Fitting a minibinder to a Bradyrhizobium DUF4145 protein

The site on this DUF4145 domain-containing protein from Bradyrhizobium poses a mixed chemical problem. Its helices present largely nonpolar side chains, while the neighboring strand offers backbone hydrogen bonds amid charged residues. The starting minibinder meets the first surface with two helices and the second with a strand of its own. All structures and outcomes here are computational predictions, with no assay behind them.

Target sequence: MARLKSHTAEQITSAVKEIQEQTDRGSAIVGAAMMEEMLTIVLQKRMTDMNRTHYDAFFGQNGPGSTLSNKIELFYAFGLCNEPLYKAMHDIRSIRNRFAHRIEPLTFGDPSIAELVDNLSSVPFDAPNRRQKFTGLLTLILSLIFATGTDDIRVKFIGETHSVLYIDLLKQLLPEHADVMDKVFAKYNAD

Starting binder: MDEEIIDVGDFRIRIIRRRSRRGEYRAILIVETLRKDRWHPQSSPLELRSSNKEFLDEMLAFFVEILKSDPDILRAFLYLFKA

Predicted structure:
Amino acid sequence: MARLKSHTAEQITSAVKEIQEQTDRGSAIVGAAMMEEMLTIVLQKRMTDMNRTHYDAFFGQNGPGSTLSNKIELFYAFGLCNEPLYKAMHDIRSIRNRFAHRIEPLTFGDPSIAELVDNLSSVPFDAPNRRQKFTGLLTLILSLIFATGTDDIRVKFIGETHSVLYIDLLKQLLPEHADVMDKVFAKYNAD
Amino acid sequence: MDEEIIDVGDFRIRIIRRRSRRGEYRAILIVETLRKDRWHPQSSPLELRSSNKEFLDEMLAFFVEILKSDPDILRAFLYLFKA
């Protein structure tokens, strides 16, 4: 059966350097793809062992883990991130979508993209730093997902609130996958 | 108290190591900024825990390397860990 491989620290460092060398569009698309792969690996580690059939049903087309958006929701529902990290991952997804839906040579200077980046507001900034703000945030996100997926390491956000009821919301949003979610969550929510 | 401070321009990385009562190793990582000649810690620290000290130290070294490499990663840290 296929098993997803855990990343090493050297692989994360190399991935970060590669993202920094891309065009603006490249950094958003490649960065979101790396984030999605890492989310998939960590999510799979929190679930029962899957054969090919079960893996394809969950992560394949129309499965409950088929999209980046779904994986972010699952990551939060499993208690693997706090609300600020959850929002930041969706912000990365939204920025990627803006780059993906246009043929034009876009940059982080485009008003609709700049608006999304400007709303990542821990730092006063002007337009020349938008690329760096995006890549800095993405790098930290990848590092946190890496730590969460590392055996014998537990990540805790002191002062965070985690909502156990988010699983019920996911079932409402994805009702056709409720049975699969119950089987997957059984190990995570055991007794 | 096992405390380490690493200066990175106008930022400072503070690492506090503890042991839990059950013997688990804990590392608390805080990014601080300099304003008006005073260091200000952020309100929501990142905590890493492990039963294996070597694995914890390796993960800490990874985060320190990442945070030192680019001030924008430190700014992202303050954004994500702001209360």

Each design makes replacements in the binder and is compared with the parent sequence, the best one so far.

Q: What consequence does H to V at position 40 have for predicted binding?

A: Essentially none. Valine touches target V180, where histidine has no steady partner, but this small nonpolar contact brings no evident benefit. The parent sequence stays.

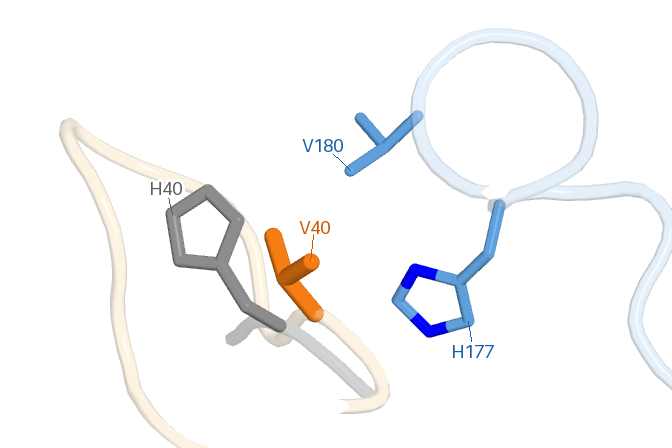
H to V at position 40 near target H177 and V180, with the old side chain gray, the new one orange and target residues blue. Here and below, any dashes link polar atoms that lie close in one sampled model; the text counts only contacts that most of the models share.

Q: Will F to L at position 62, with A to E at position 76, let the binder engage more strongly?

A: No, far less strongly in the prediction, and no reliable pose emerges. In the parent sequence, F62 covers target A9, I12, S143 and F146, and A76 rests on target L137 and L140. Reduced coverage or a charge among leucines could be responsible. Both replacements are dropped.

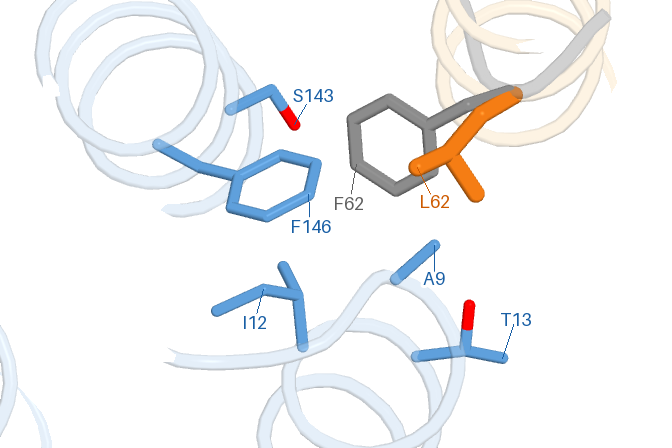
F to L at position 62, overlaid on the parent pose near target A9, I12, S143 and F146.

Q: Does S to M at position 44 improve recognition of the target?

A: No, predicted recognition is about the same. This loop serine only grazes target I158, whereas methionine lies against both I158 and F185. Contacts also change elsewhere, with no net benefit, and serine stays.

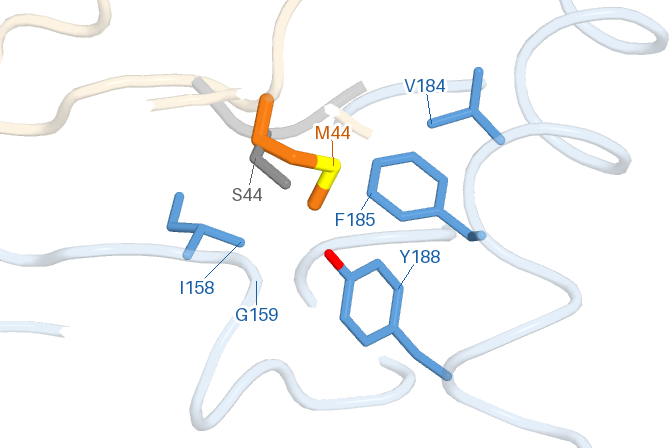
S to M at position 44 beside target I158 and F185.

Q: How does binding respond to E to F at position 47 plus L to V at position 48?

A: Predicted binding becomes much weaker, with no dependable placement of the binder. E47 ordinarily pairs its backbone with target K156 and touches I158, while L48 meets target V155. Either replacement might unsettle this strand pairing, and neither is kept.

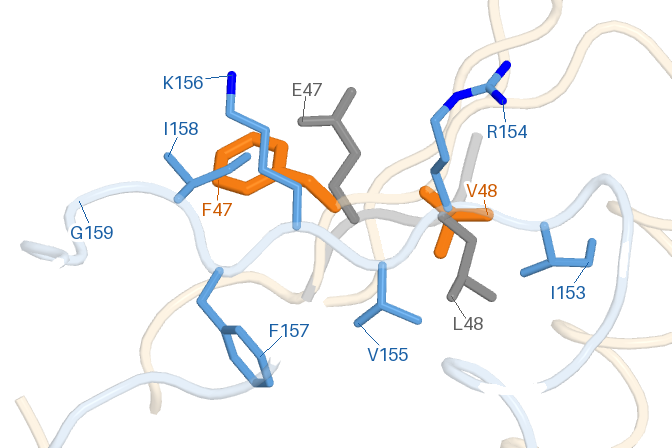
E to F at position 47 and L to V at position 48, overlaid on the parent pose along target V155, K156 and I158.

Q: Will L to I at position 46 give a firmer hold on the target?

A: No, the expected hold is far weaker, and the pose becomes uncertain. L46 reaches from the binder's pairing strand to target L144. Isoleucine is equally large and nonpolar but branches nearer the backbone, suggesting that shape matters here. Leucine stays.

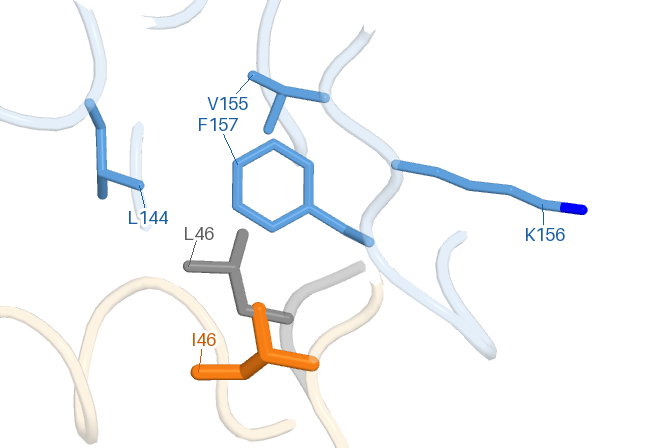
L to I at position 46, overlaid on the parent pose near target L144.

Q: Does M to W at position 59 confer better recognition?

A: No, modelled recognition worsens sharply. From the binder's first helix, methionine fits against target F146, A147, T150 and I153. Tryptophan keeps A147 and I153 and reaches S143, but the pose shifts and binder F62 and F63 lose contacts. The rigid ring probably fits this space poorly and is not retained.

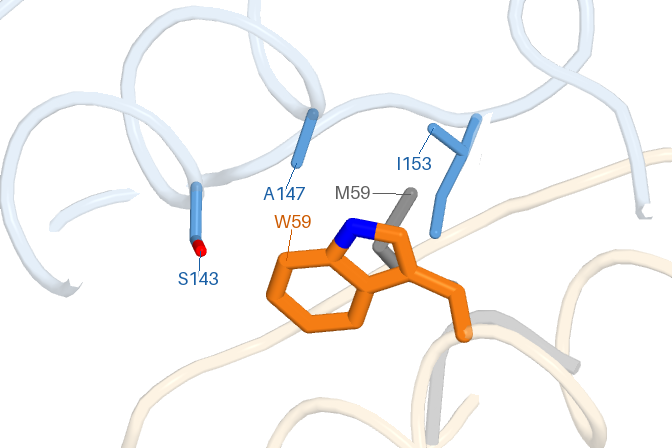
M to W at position 59 against target S143, A147 and I153.

Q: What follows from L to F at position 46 together with S to D at position 50?

A: Computed binding is much weaker, and no trustworthy pose is found. In the parent sequence, L46 contacts target L144 and S50 hydrogen-bonds to the backbone of target D152. A ring may be the wrong shape, or aspartate may repel D152. Both are discarded.

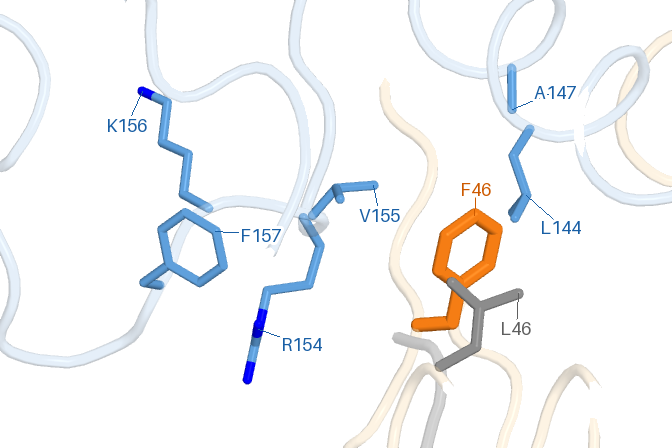
L to F at position 46 near target L144 and V155.

Q: Will S to N at position 44 let the binder engage more strongly?

A: Yes, more strongly, as predicted by the model. Like serine, asparagine only brushes target I158, and binder Y79 loses contact with target L137, so the contacts do not explain the gain. This design becomes the parent sequence.

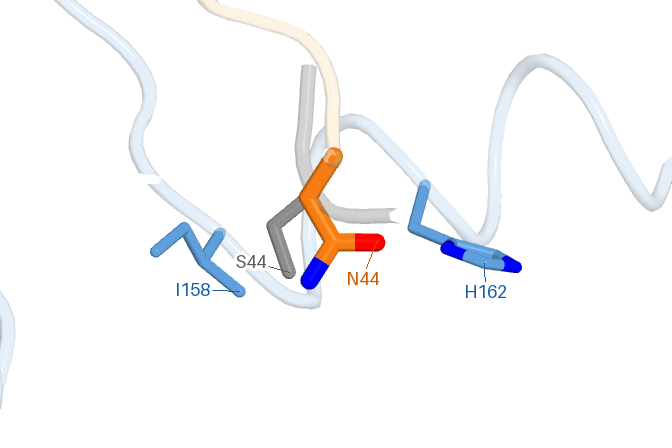
S to N at position 44 near target I158 and H162.

Q: Do E to K at position 58 and I to K at position 66 improve recognition?

A: No, predicted recognition worsens. Position 58 has no steady partner either way. At 66, isoleucine's contact with target T139 gives way to a lysine hydrogen bond with target T13, and the pose shifts. That may be a poor trade, though the replacements cannot be judged separately. Neither is kept.

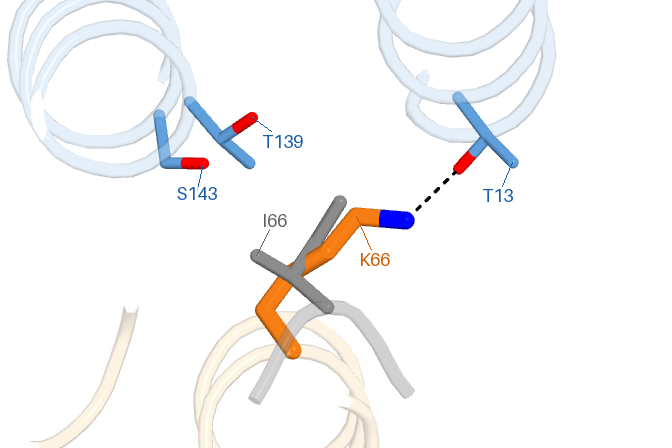
I to K at position 66 near target T13 and T139.

Q: What consequence do R to F at position 18 and L to I at position 80 have?

A: Predicted binding becomes stronger. On the binder's second strand, phenylalanine reaches target L170 and L174, where arginine has no lasting contact. Isoleucine preserves leucine's contacts with target L85, L137 and L140 and adds a backbone hydrogen bond to target N82. The pose shifts, bringing binder M1 onto target H177 and M181, and binder N44 onto target Y188. Broader nonpolar coverage plausibly helps, but the credit belongs to the pair, and both enter the parent sequence.

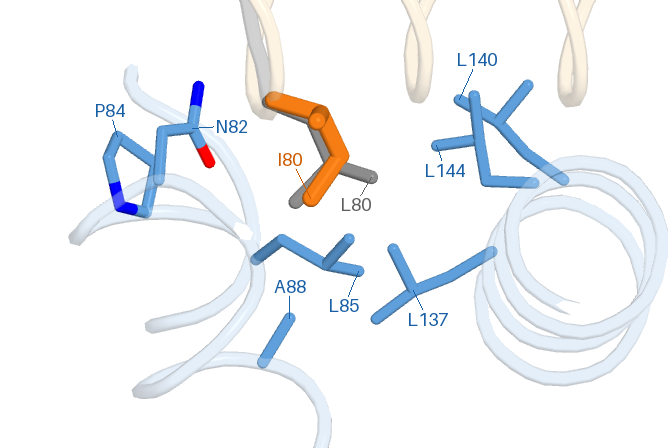
L to I at position 80 among target N82, L85, L137 and L140.

Q: Will A to P at position 83 strengthen engagement?

A: No, expected engagement is about as strong. The binder's last residue, previously without a steady partner, gains a backbone hydrogen bond to target K187. Meanwhile binder F18 loses target L170 and binder N44 loses target Y188, perhaps offsetting it. Alanine stays.

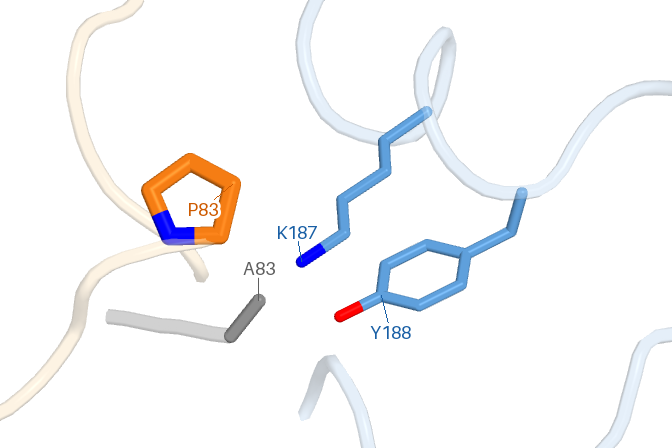
A to P at position 83 beside target K187 and Y188.

Q: Does M to V at position 59 improve recognition?

A: No, computed recognition is far worse. Valine still touches target A147, T150 and I153 but no longer reaches F146. Together with the tryptophan result, this suggests a need for methionine's length and flexibility, and methionine remains.

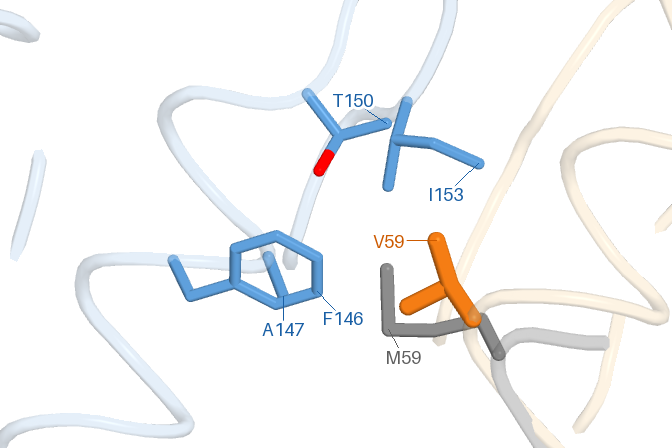
M to V at position 59 near target F146, A147, T150 and I153.

Q: What does F to H at position 55 do to binding?

A: Predicted binding is essentially unchanged. Phenylalanine leans on target D152, and histidine hydrogen-bonds to it instead, while binder M1 loses target H177 and M181. Either ring seems acceptable beside this acidic loop residue. The parent sequence stands.

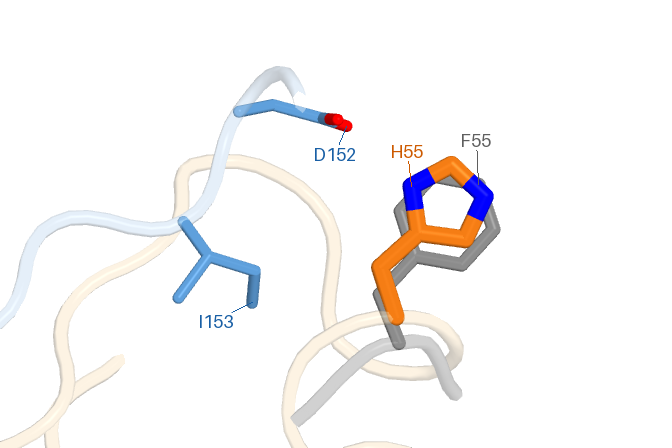
F to H at position 55 beside target D152 and I153.

Q: Will I to F at position 16, with I to V at position 80, tighten the binder's grip?

A: No, the modelled grip is weaker. I16 hardly reaches target V184, while F16 meets target L170 and L173, but binder F18 loses L170. The shorter V80 keeps target N82, L85 and L140 but misses L137. Binder E47 also loses a hydrogen bond to target Y166. Competing rings or thinner packing could explain the decline, and both replacements are dropped.

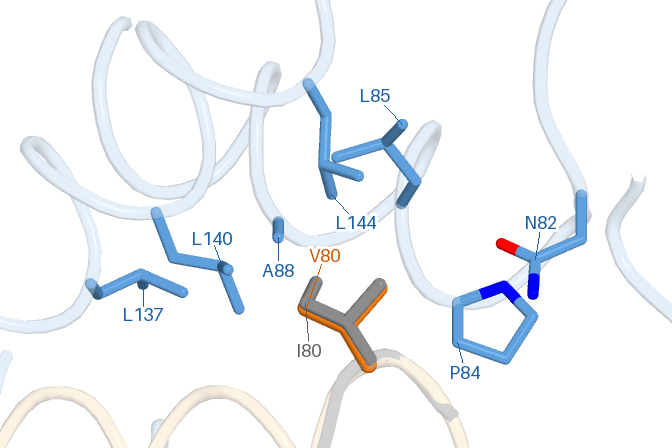
I to V at position 80 near target N82, L85, L137 and L140.

Q: Do E to V at position 3 and R to I at position 49 confer better recognition?

A: No, predicted recognition barely moves. E3 skims target V180, whereas valine rests on target H177. Isoleucine keeps arginine's backbone pairing with target R154 and removes a positive charge beside R154 and K156. However, binder R26 now approaches those same residues, possibly restoring the repulsion. Neither replacement is adopted.

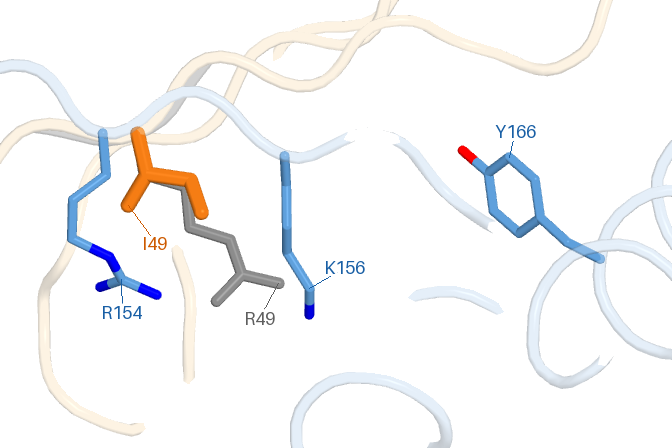
R to I at position 49 beside target R154 and K156.

Q: How is binding affected by I to A at position 16 and F to H at position 62?

A: Computed binding stays about the same. Alanine gives up only a marginal contact with target V184. In a shifted pose, histidine keeps target A9, loses I12 and F146, and hydrogen-bonds to S143, which may compensate. The parent sequence is unchanged.

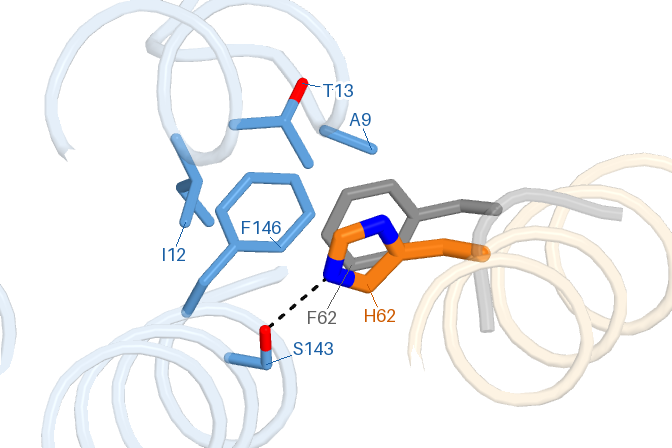
F to H at position 62 near target A9, I12, S143 and F146.

The best design carries S to N at position 44, R to F at position 18 and L to I at position 80. It is predicted to bind far better than the start, with a confidently modelled interface.

Final binder: MDEEIIDVGDFRIRIIRFRSRRGEYRAILIVETLRKDRWHPQSNPLELRSSNKEFLDEMLAFFVEILKSDPDILRAFLYIFKA

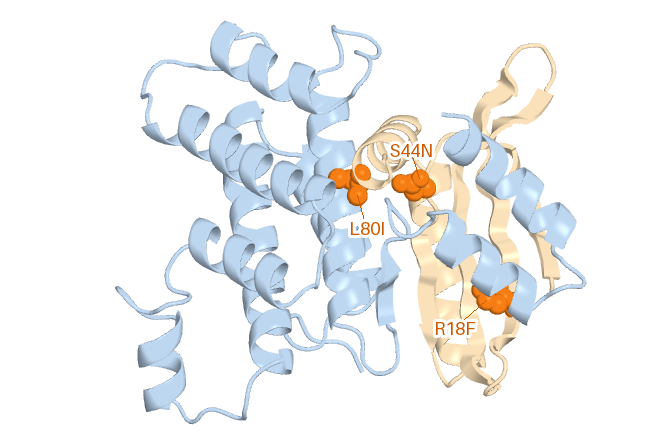
The final complex, with the target pale blue, the binder pale orange and side chains that differ from the start as orange spheres.

The predictions favor a binder that pairs its backbone, at P45, E47 and R49, with the target strand, while laying nonpolar side chains across the target's helices. Shape appears most important at binder positions 46 and 59: leucine against target L144, and flexible methionine between target F146 and I153. Binder F62, F63, I66, I73, A76, F77 and F81 extend the nonpolar face, and binder E24 forms a salt bridge with target R154. Asparagine is favored at 44 for unclear reasons, and F18 and I80 are favored as a pair, each facing target leucines. Histidine is tolerated at 55, and at 62 alongside A16.

The predictions argue against isoleucine at 46 and against tryptophan or valine at 59. Less certainly, since these come paired with other replacements, they discourage new charges at 50, 66 and 76, reshaping 47 and 48, and shortening 80. Extra contacts around the rim do not by themselves predict stronger binding.